Antibody Fv variants against a Massilia Rap1a immunity protein domain

A phenylalanine, surrounded in the starting model by side chains from both antibody chains, marks the site on this target, a Rap1a immunity protein domain-containing protein from Massilia. All structures and binding effects here come from computation rather than measurement.

Target sequence: MRGLILLGLAVAVPCFAQPAWDGPWMTGERLLKMVTFRPDVKNNFDLTPEEYLESERARAYINGVHDTTEGRGWCYSQRYHPGPEALLDDVLVGLRKLPPQQLKRNAGDLIVEIWGRKWPCADRRKQR

Starting Fv: VH: EVQLVESGGGLVQPGGSLRLSCAASGFTISDAIMHWVRQAPGKGLEWVGWIDADDDRTNYADSVKGRFTISADTSKNTAYLQMNSLRAEDTAVYYCARIDVGSPLQPDYIWYFDYWGQGTLVTVSS VL: DIQMTQSPSSLSASVGDRVTITCRASQDIRIFLAWYQQKPGKAPKLLIYSASTLQSGVPSRFSGSGSGTDFTLTISSLQPEDFATYYCQQGYSFPWTFGQGTKVEIK

Here is the predicted structure of the unmutated complex.
Amino acid sequence: MRGLILLGLAVAVPCFAQPAWDGPWMTGERLLKMVTFRPDVKNNFDLTPEEYLESERARAYINGVHDTTEGRGWCYSQRYHPGPEALLDDVLVGLRKLPPQQLKRNAGDLIVEIWGRKWPCADRRKQR
Amino acid sequence: EVQLVESGGGLVQPGGSLRLSCAASGFTISDAIMHWVRQAPGKGLEWVGWIDADDDRTNYADSVKGRFTISADTSKNTAYLQMNSLRAEDTAVYYCARIDVGSPLQPDYIWYFDYWGQGTLVTVSS
Amino acid sequence: DIQMTQSPSSLSASVGDRVTITCRASQDIRIFLAWYQQKPGKAPKLLIYSASTLQSGVPSRFSGSGSGTDFTLTISSLQPEDFATYYCQQGYSFPWTFGQGTKVEIK
Repeated sequence: MRGLILLGLAVAVPCFAQPAWDGPWMTGERLLKMVTFRPDVKNNFDLTPEEYLESERARAYINGVHDTTEGRGWCYSQRYHPGPEALLDDVLVGLRKLPPQQLKRNAGDLIVEIWGRKWPCADRRKQR
Repeated sequence: EVQLVESGGGLVQPGGSLRLSCAASGFTISDAIMHWVRQAPGKGLEWVGWIDADDDRTNYADSVKGRFTISADTSKNTAYLQMNSLRAEDTAVYYCARIDVGSPLQPDYIWYFDYWGQGTLVTVSS
Repeated sequence: DIQMTQSPSSLSASVGDRVTITCRASQDIRIFLAWYQQKPGKAPKLLIYSASTLQSGVPSRFSGSGSGTDFTLTISSLQPEDFATYYCQQGYSFPWTFGQGTKVEIK
């Protein structure tokens, strides 16, 4: 019965071959580019308004990572409580050290790893 | 406390010259962009120019370019406005104002004037 | 140069009135708009920056709104000490320019 094979085959639309999301909305590479400026920029006064707005978006992203991740990969301690300036500088320095393939990763994950190396969480069992 | 004190205003004839000073305290002017802004009697505000006291870069309004020169002496923590070839339309109260500079990543990029001196009056008339 | 046009040039209002001053830029300045208050014989005082951010120590009756080309300063309940001239200023492009001013007279 040749007709039964045709009844058993819907034309397979390749709906399972649809592309997944191509990764995170913010990569380390994109974040680093947002805070990397022209060689002739010495200070924030040298920025164009558009460069300033782009850097502000980068800072907002980093602040969001700060607010959602403290205690989960990096920690404030009783002795040290880094300020926003120190945290921002560490992100910049840390991202610049990464090889290009690492910069393709989720920027939030990279930030947590960078801060976690400098401000690790203590053993929670010992803290209790 | 941040303070800016202008001095050197007065009466001058057309074609004359005058030098204004802006003495700063509470901060180091090499960490700032020093601005001059003027206001003609009964009129609005006009930006005159700025100096980056760290590297002596300057910028001027077209109305004063070639006649006015802004300079800074970091050892005296003072900015200057040298005004040459003065005209009647240069009659104004002259204010100095500052903008702190920082890293490009600092959220405190300031493009507005939150610290002003008291002003000094320059009158250009015969 | 970016031209800043304020409206009205002057107004009279009573204590307690809501006062609205507008500022229009000749091109898109995003949010790079500041408002200043100036009393006679004094230097200007910053009220608002980034179109809507209130400067520290400025009373909450002052508010700002807008982006792009059209901006508004509002005084929700006018007080006797609010008699002054108000200026907008763009910080998007040099030369940084000011509006011509709005004189608020209290009656």

The prefixes H: and L: mark the antibody's heavy and light chains, each numbered sequentially. Unprefixed residues, such as that phenylalanine, Phe45, belong to the target. Each round mutates the template, the best design so far, and is compared with it.

Round 1. The mutations are H:Ile33 to Val, L:Arg30 to Tyr and L:Gly91 to Asp. H:Ile33 rests on Phe45, and L:Gly91 grazes Pro49. L:Arg30 forms a salt bridge with Glu50 and contacts Leu53, near the like-charged Arg57. The predicted verdict is sharply reduced binding, and the template stands. No reliable pose emerges. Removing the salt bridge while adding an acid near Pro49 may be costly, but the effects cannot be separated.

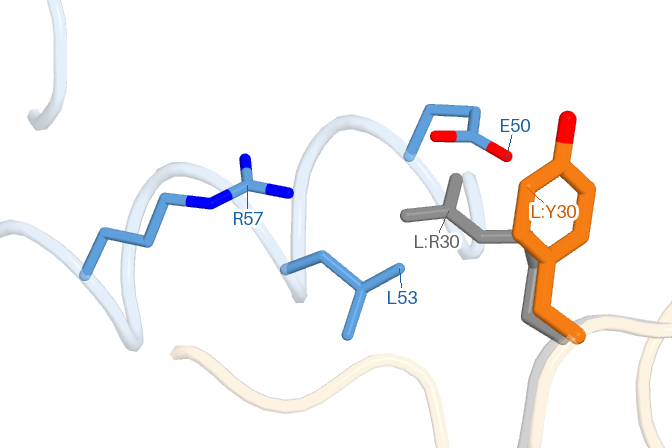
L:Arg30 to Tyr, overlaid on the template pose near Glu50, Leu53 and Arg57, with the old side chain gray, the new one orange and target residues blue. These views use one predicted model apiece and draw its polar contacts as dashes; the description keeps to bonds found in a majority of the models.

Round 2. H:Pro104 to Leu and H:Tyr109 to His, in CDR-H3, accompany L:Phe32 to Ser. The proline nestles against Phe37, Val41, Asn43 and Leu47, the tyrosine against Asn44 and Tyr52, and the phenylalanine against Pro49, Tyr52 and Leu53. Placed in the template, the set shifts predicted binding unfavorably and is discarded. Its pose is uncertain. Plausibly, serine gives up nonpolar surface and losing proline loosens the loop.

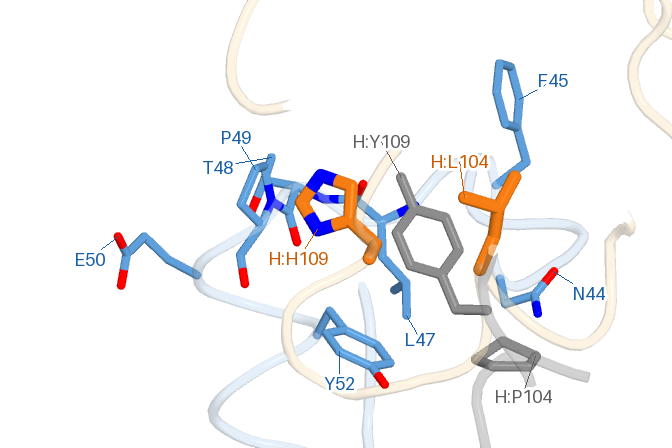
H:Pro104 to Leu and H:Tyr109 to His, overlaid on the template pose near Asn44, Leu47 and Tyr52.

Round 3. H:Tyr109 to Thr alone replaces the ring lying against Asn44 and Tyr52. Introducing it is expected to raise binding, and the variant becomes the template. Threonine keeps only the Tyr52 contact, and L:Trp96 loses touch with Phe45. Added contacts therefore do not explain the gain; a smaller side chain may let the loop settle more comfortably.

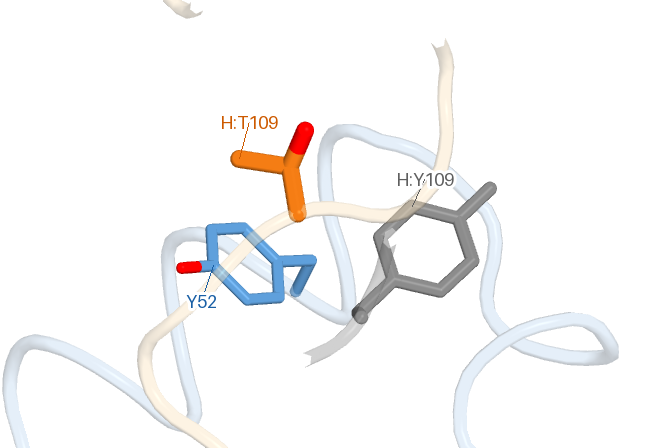
H:Tyr109 to Thr beside Tyr52, with the old binder overlaid on the new pose.

Round 4. H:Ile33 to Val joins H:Leu105 to Tyr and H:Asp108 to Ile. H:Ile33 touches Phe45, and H:Asp108 brushes Asn44 and Tyr52. H:Leu105 contacts Val35, Phe37, Ser55 and Leu88, with a backbone hydrogen bond to Arg59. The computed verdict is reduced binding, so none is kept. Positions H:33 and H:108 retain their partners. H:Tyr105 trades Val35 and Ser55 for Leu92, while H:Ile99 gains Phe45 and H:Pro104 loses Val41. A hydroxyl may be unwelcome in this largely nonpolar patch.

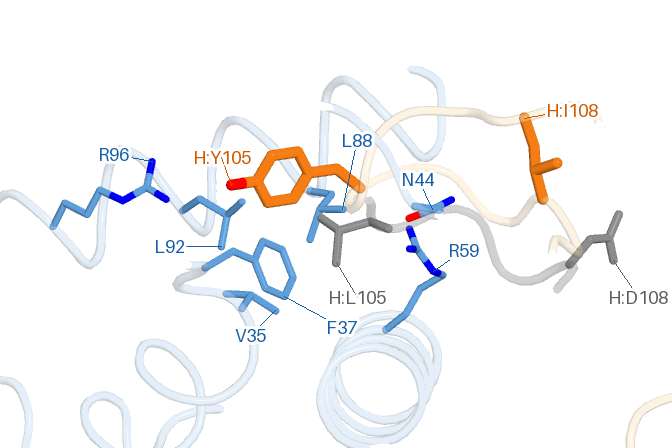
H:Leu105 to Tyr and H:Asp108 to Ile, with Val35, Phe37, Asn44 and Leu92.

Round 5. H:Asp52 to Tyr alters a CDR-H2 residue paired with Lys42, and H:Ile110 to Arg alters one packed against Asn44 and Phe45. Together they shift predicted binding very unfavorably, leaving the template unchanged. The complex cannot be placed with confidence. Likely liabilities are the lost salt bridge and a long, charged side chain beside Phe45.

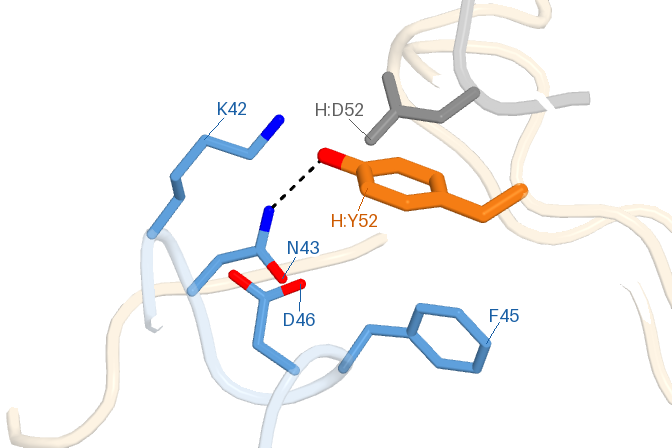
H:Asp52 to Tyr near Lys42, Asn43, Phe45 and Asp46.

Round 6. H:Arg57 to Lys is combined with H:Ile110 to Trp. The arginine bridges to Asp46, close to the like-charged Lys42, and the isoleucine meets Asn44 and Phe45. Introducing the pair is predicted to lower binding greatly, and both are dropped. Again there is no dependable pose. Since lysine preserves the charge, crowding by tryptophan is the more natural suspect, though unproven.

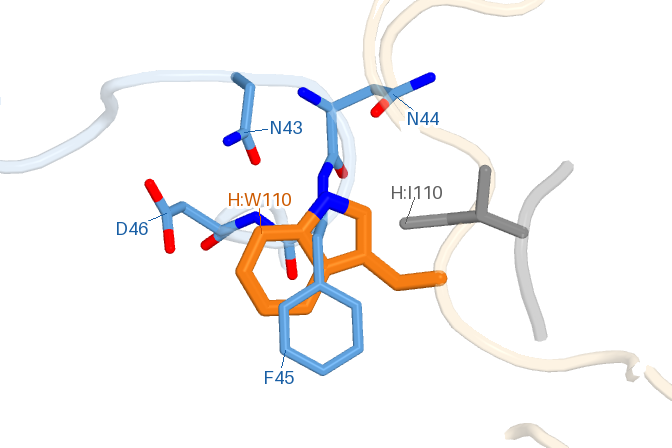
H:Ile110 to Trp, overlaid on the template pose near Asn44 and Phe45.

Round 7. The mutations are H:Thr109 to Asn, at the Tyr52 contact, and H:Phe113 to Leu, which has no lasting target contact. The modelled verdict is improved binding, and both enter the template. Asparagine still meets Tyr52, and H:Leu113 also makes no stable contact. L:Tyr92 adds packing against Glu50, while H:Leu105 leaves Ser55. These small changes do not clearly explain the gain or assign it to either mutation.

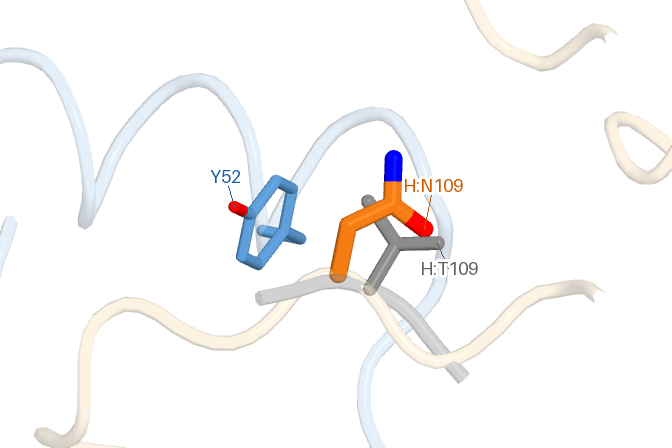
H:Thr109 to Asn beside Tyr52.

Round 8. H:Val101 to Leu, H:Asn109 to Asp and L:Tyr92 to Arg come together. The valine touches Asn43 and Phe45, and the asparagine touches Tyr52. The tyrosine covers Pro49 and Glu50 and hydrogen-bonds to the latter. In the template, they shift computed binding very unfavorably and are not retained. No trustworthy pose results. Arginine could in principle pair with Glu50, but it sacrifices ring packing, and aspartate may resist burial against Tyr52.

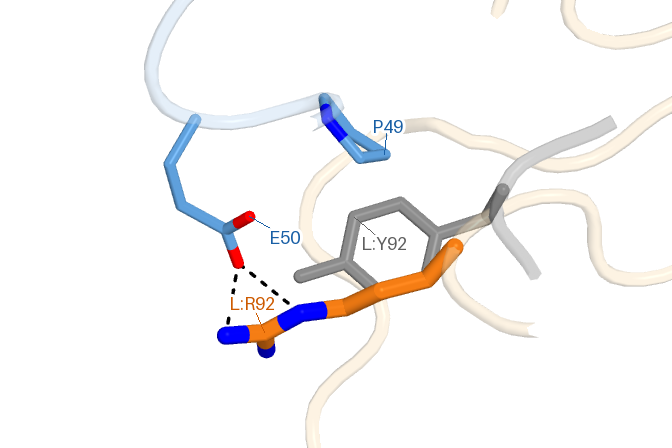
L:Tyr92 to Arg near Pro49 and Glu50.

Round 9. CDR-H3 receives H:Leu105 to Phe, H:Ile110 to Ala and H:Trp111 to Phe. The leucine now only skims Phe37, Arg59, Leu88 and Leu92. The isoleucine contacts Asn44 and Phe45, and the tryptophan Pro49 and Tyr52. Introducing them is expected to raise binding, and all are carried forward. H:Phe105 packs against Val35, Phe37 and Leu92 and hydrogen-bonds through its backbone to Arg59. H:Ala110 keeps Phe45, and H:Phe111 keeps both partners. H:Gln106 gains Asn44, the H:Pro107 backbone bonds to Tyr52, and L:Trp96 regains Phe45. A fuller nonpolar patch and less bulk elsewhere may jointly seat the loop better.

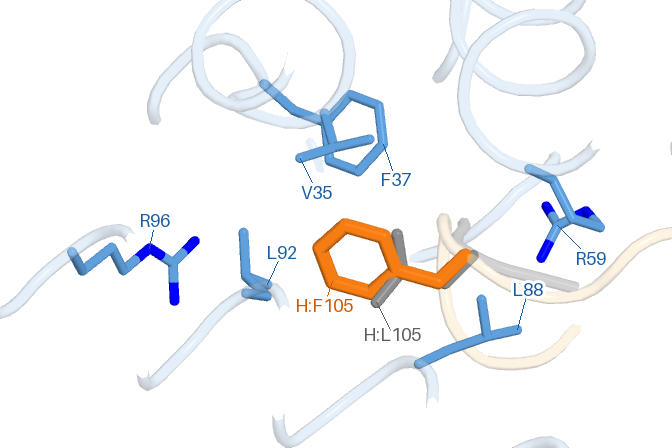
H:Leu105 to Phe among Val35, Phe37, Arg59, Leu88 and Leu92.

Round 10. H:Trp50 to Tyr changes a ring lying on Phe45, and H:Asp100 to Glu changes a residue with no persistent target contact. The predicted verdict is essentially unchanged binding, so the template stays. Tyrosine still meets Phe45, and glutamate finds no steady partner. Either aromatic ring apparently serves at H:50.

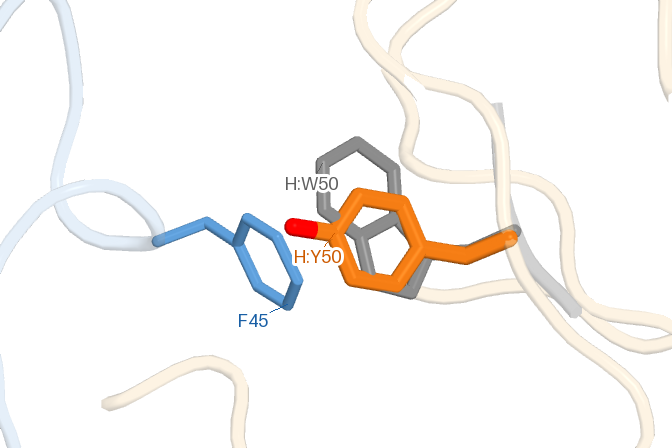
H:Trp50 to Tyr against Phe45.

Round 11. H:Asn109 to Tyr restores the original residue at the Tyr52 contact, while L:Arg30 to Asp reverses the charge facing Glu50 and Leu53. Placed in the template, they shift predicted binding very unfavorably and are set aside. The antibody moves: H:Tyr109 lands on Leu32 and Leu103, and L:Asp30 near the like-charged Glu29. H:Phe105 loses Leu92, and H:Gln106 loses Asn44. Repulsion from Glu50 and renewed bulk at H:109 could both disfavor the earlier pose.

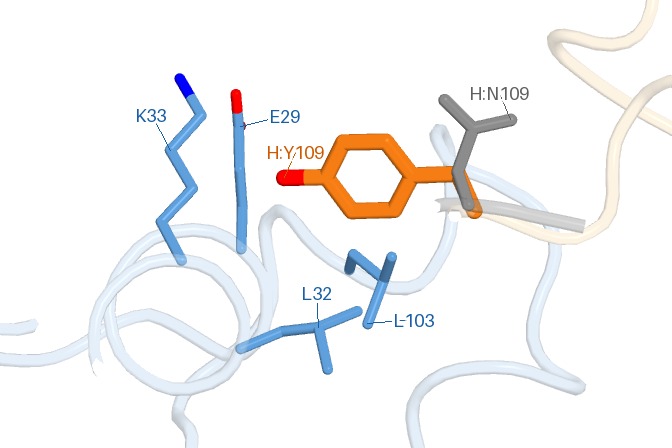
H:Asn109 to Tyr near Leu32 and Leu103, with the old binder overlaid on the new pose.

Round 12. H:Ile33 to Met, at the Phe45 contact, accompanies H:Phe105 to Tyr and H:Phe111 to Tyr. H:Phe105 sits against Val35, Phe37 and Leu92, its backbone bonded to Arg59, and H:Phe111 against Pro49 and Tyr52. Introducing these is expected to lower binding greatly, and the template holds. H:Met33 now meets Lys97, H:Tyr111 meets Pro100, and H:Tyr105 meets Phe37 and Val41. H:Gln106 loses Asn44 and Arg59. Such different partners suggest a displaced antibody, perhaps because the added hydroxyls suit the original nonpolar contacts poorly.

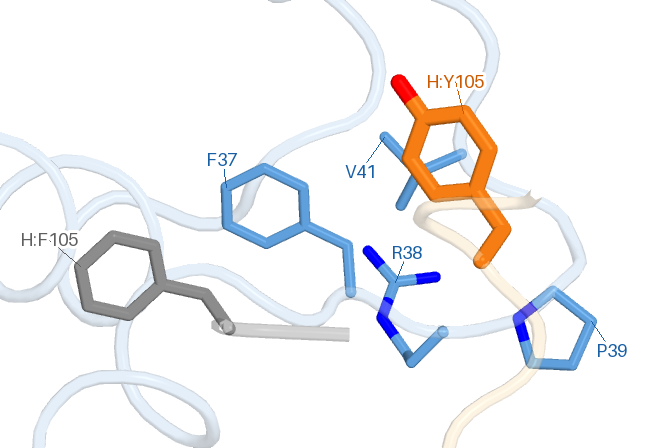
H:Phe105 to Tyr near Phe37 and Val41, with the old binder overlaid on the new pose.

Round 13. H:Gln106 to Ala shortens a residue that touches Asn44 and bonds through its backbone to Arg59. The computed verdict is binding at about the same level, and the template keeps glutamine. Alanine loses Asn44 but preserves the backbone bond, suggesting that the side chain contributes little.

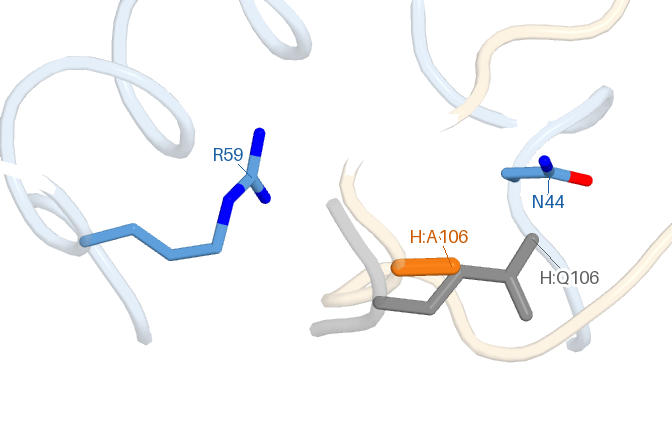
H:Gln106 to Ala with Asn44 and Arg59.

Round 14. H:Asn109 to Tyr and H:Ala110 to Arg enlarge the residues touching Tyr52 and Phase45's ring, respectively. In the template, they shift modelled binding very unfavorably, and neither is adopted. Tyrosine still reaches Tyr52, but arginine holds no stable contact. H:Gln106 loses Asn44 and Arg59, and H:Phe111 loses Pro49. The added bulk probably pushes the loop out of position.

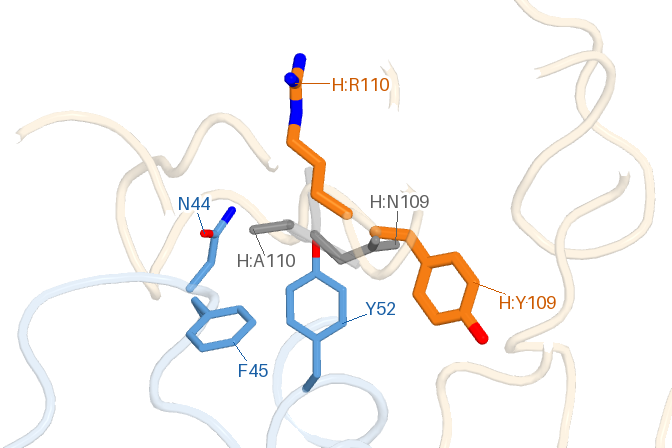
H:Asn109 to Tyr and H:Ala110 to Arg with Asn44, Phe45 and Tyr52.

The best design overall is that of round 9, predicted to bind far better than the start, with a moderately confident interface. It carries H:Leu105 to Phe, H:Tyr109 to Asn, H:Ile110 to Ala, H:Trp111 to Phe and H:Phe113 to Leu.

Final Fv: VH: EVQLVESGGGLVQPGGSLRLSCAASGFTISDAIMHWVRQAPGKGLEWVGWIDADDDRTNYADSVKGRFTISADTSKNTAYLQMNSLRAEDTAVYYCARIDVGSPFQPDNAFYLDYWGQGTLVTVSS VL: DIQMTQSPSSLSASVGDRVTITCRASQDIRIFLAWYQQKPGKAPKLLIYSASTLQSGVPSRFSGSGSGTDFTLTISSLQPEDFATYYCQQGYSFPWTFGQGTKVEIK

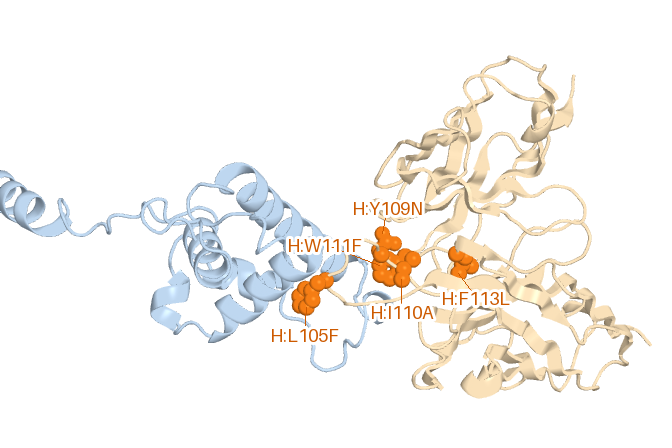
The final complex, with the target pale blue, the binder pale orange and side chains that differ from the start as orange spheres.

The predictions favor enclosing Phe45 with nonpolar residues: H:Ile33, H:Val101, L:Phe94, L:Trp96, tryptophan or tyrosine at H:50, and a small residue at H:110. In CDR-H3 they favor H:Pro104 and H:Phe105 against the patch around Phe37, a compact neutral residue at H:109, and backbone hydrogen bonds to Asn44, Tyr52 and Arg59. The rings of H:Phe111, L:Phe32 and L:Tyr92 cover the region around Pro49. Complementary charges complete the modelled interface, with H:Asp52, H:Asp54 and H:Asp55 facing Lys42, H:Arg57 facing Asp46, and L:Arg30 facing Glu50.

The predictions disfavor tyrosine at H:105, large rings or an acid at H:109, arginine or tryptophan at H:110, and removal of the charge at H:52 or L:30. Most of these preferences are inferred from combined mutations, and only those for threonine over tyrosine at H:109 and tolerance of alanine at H:106 are tested alone.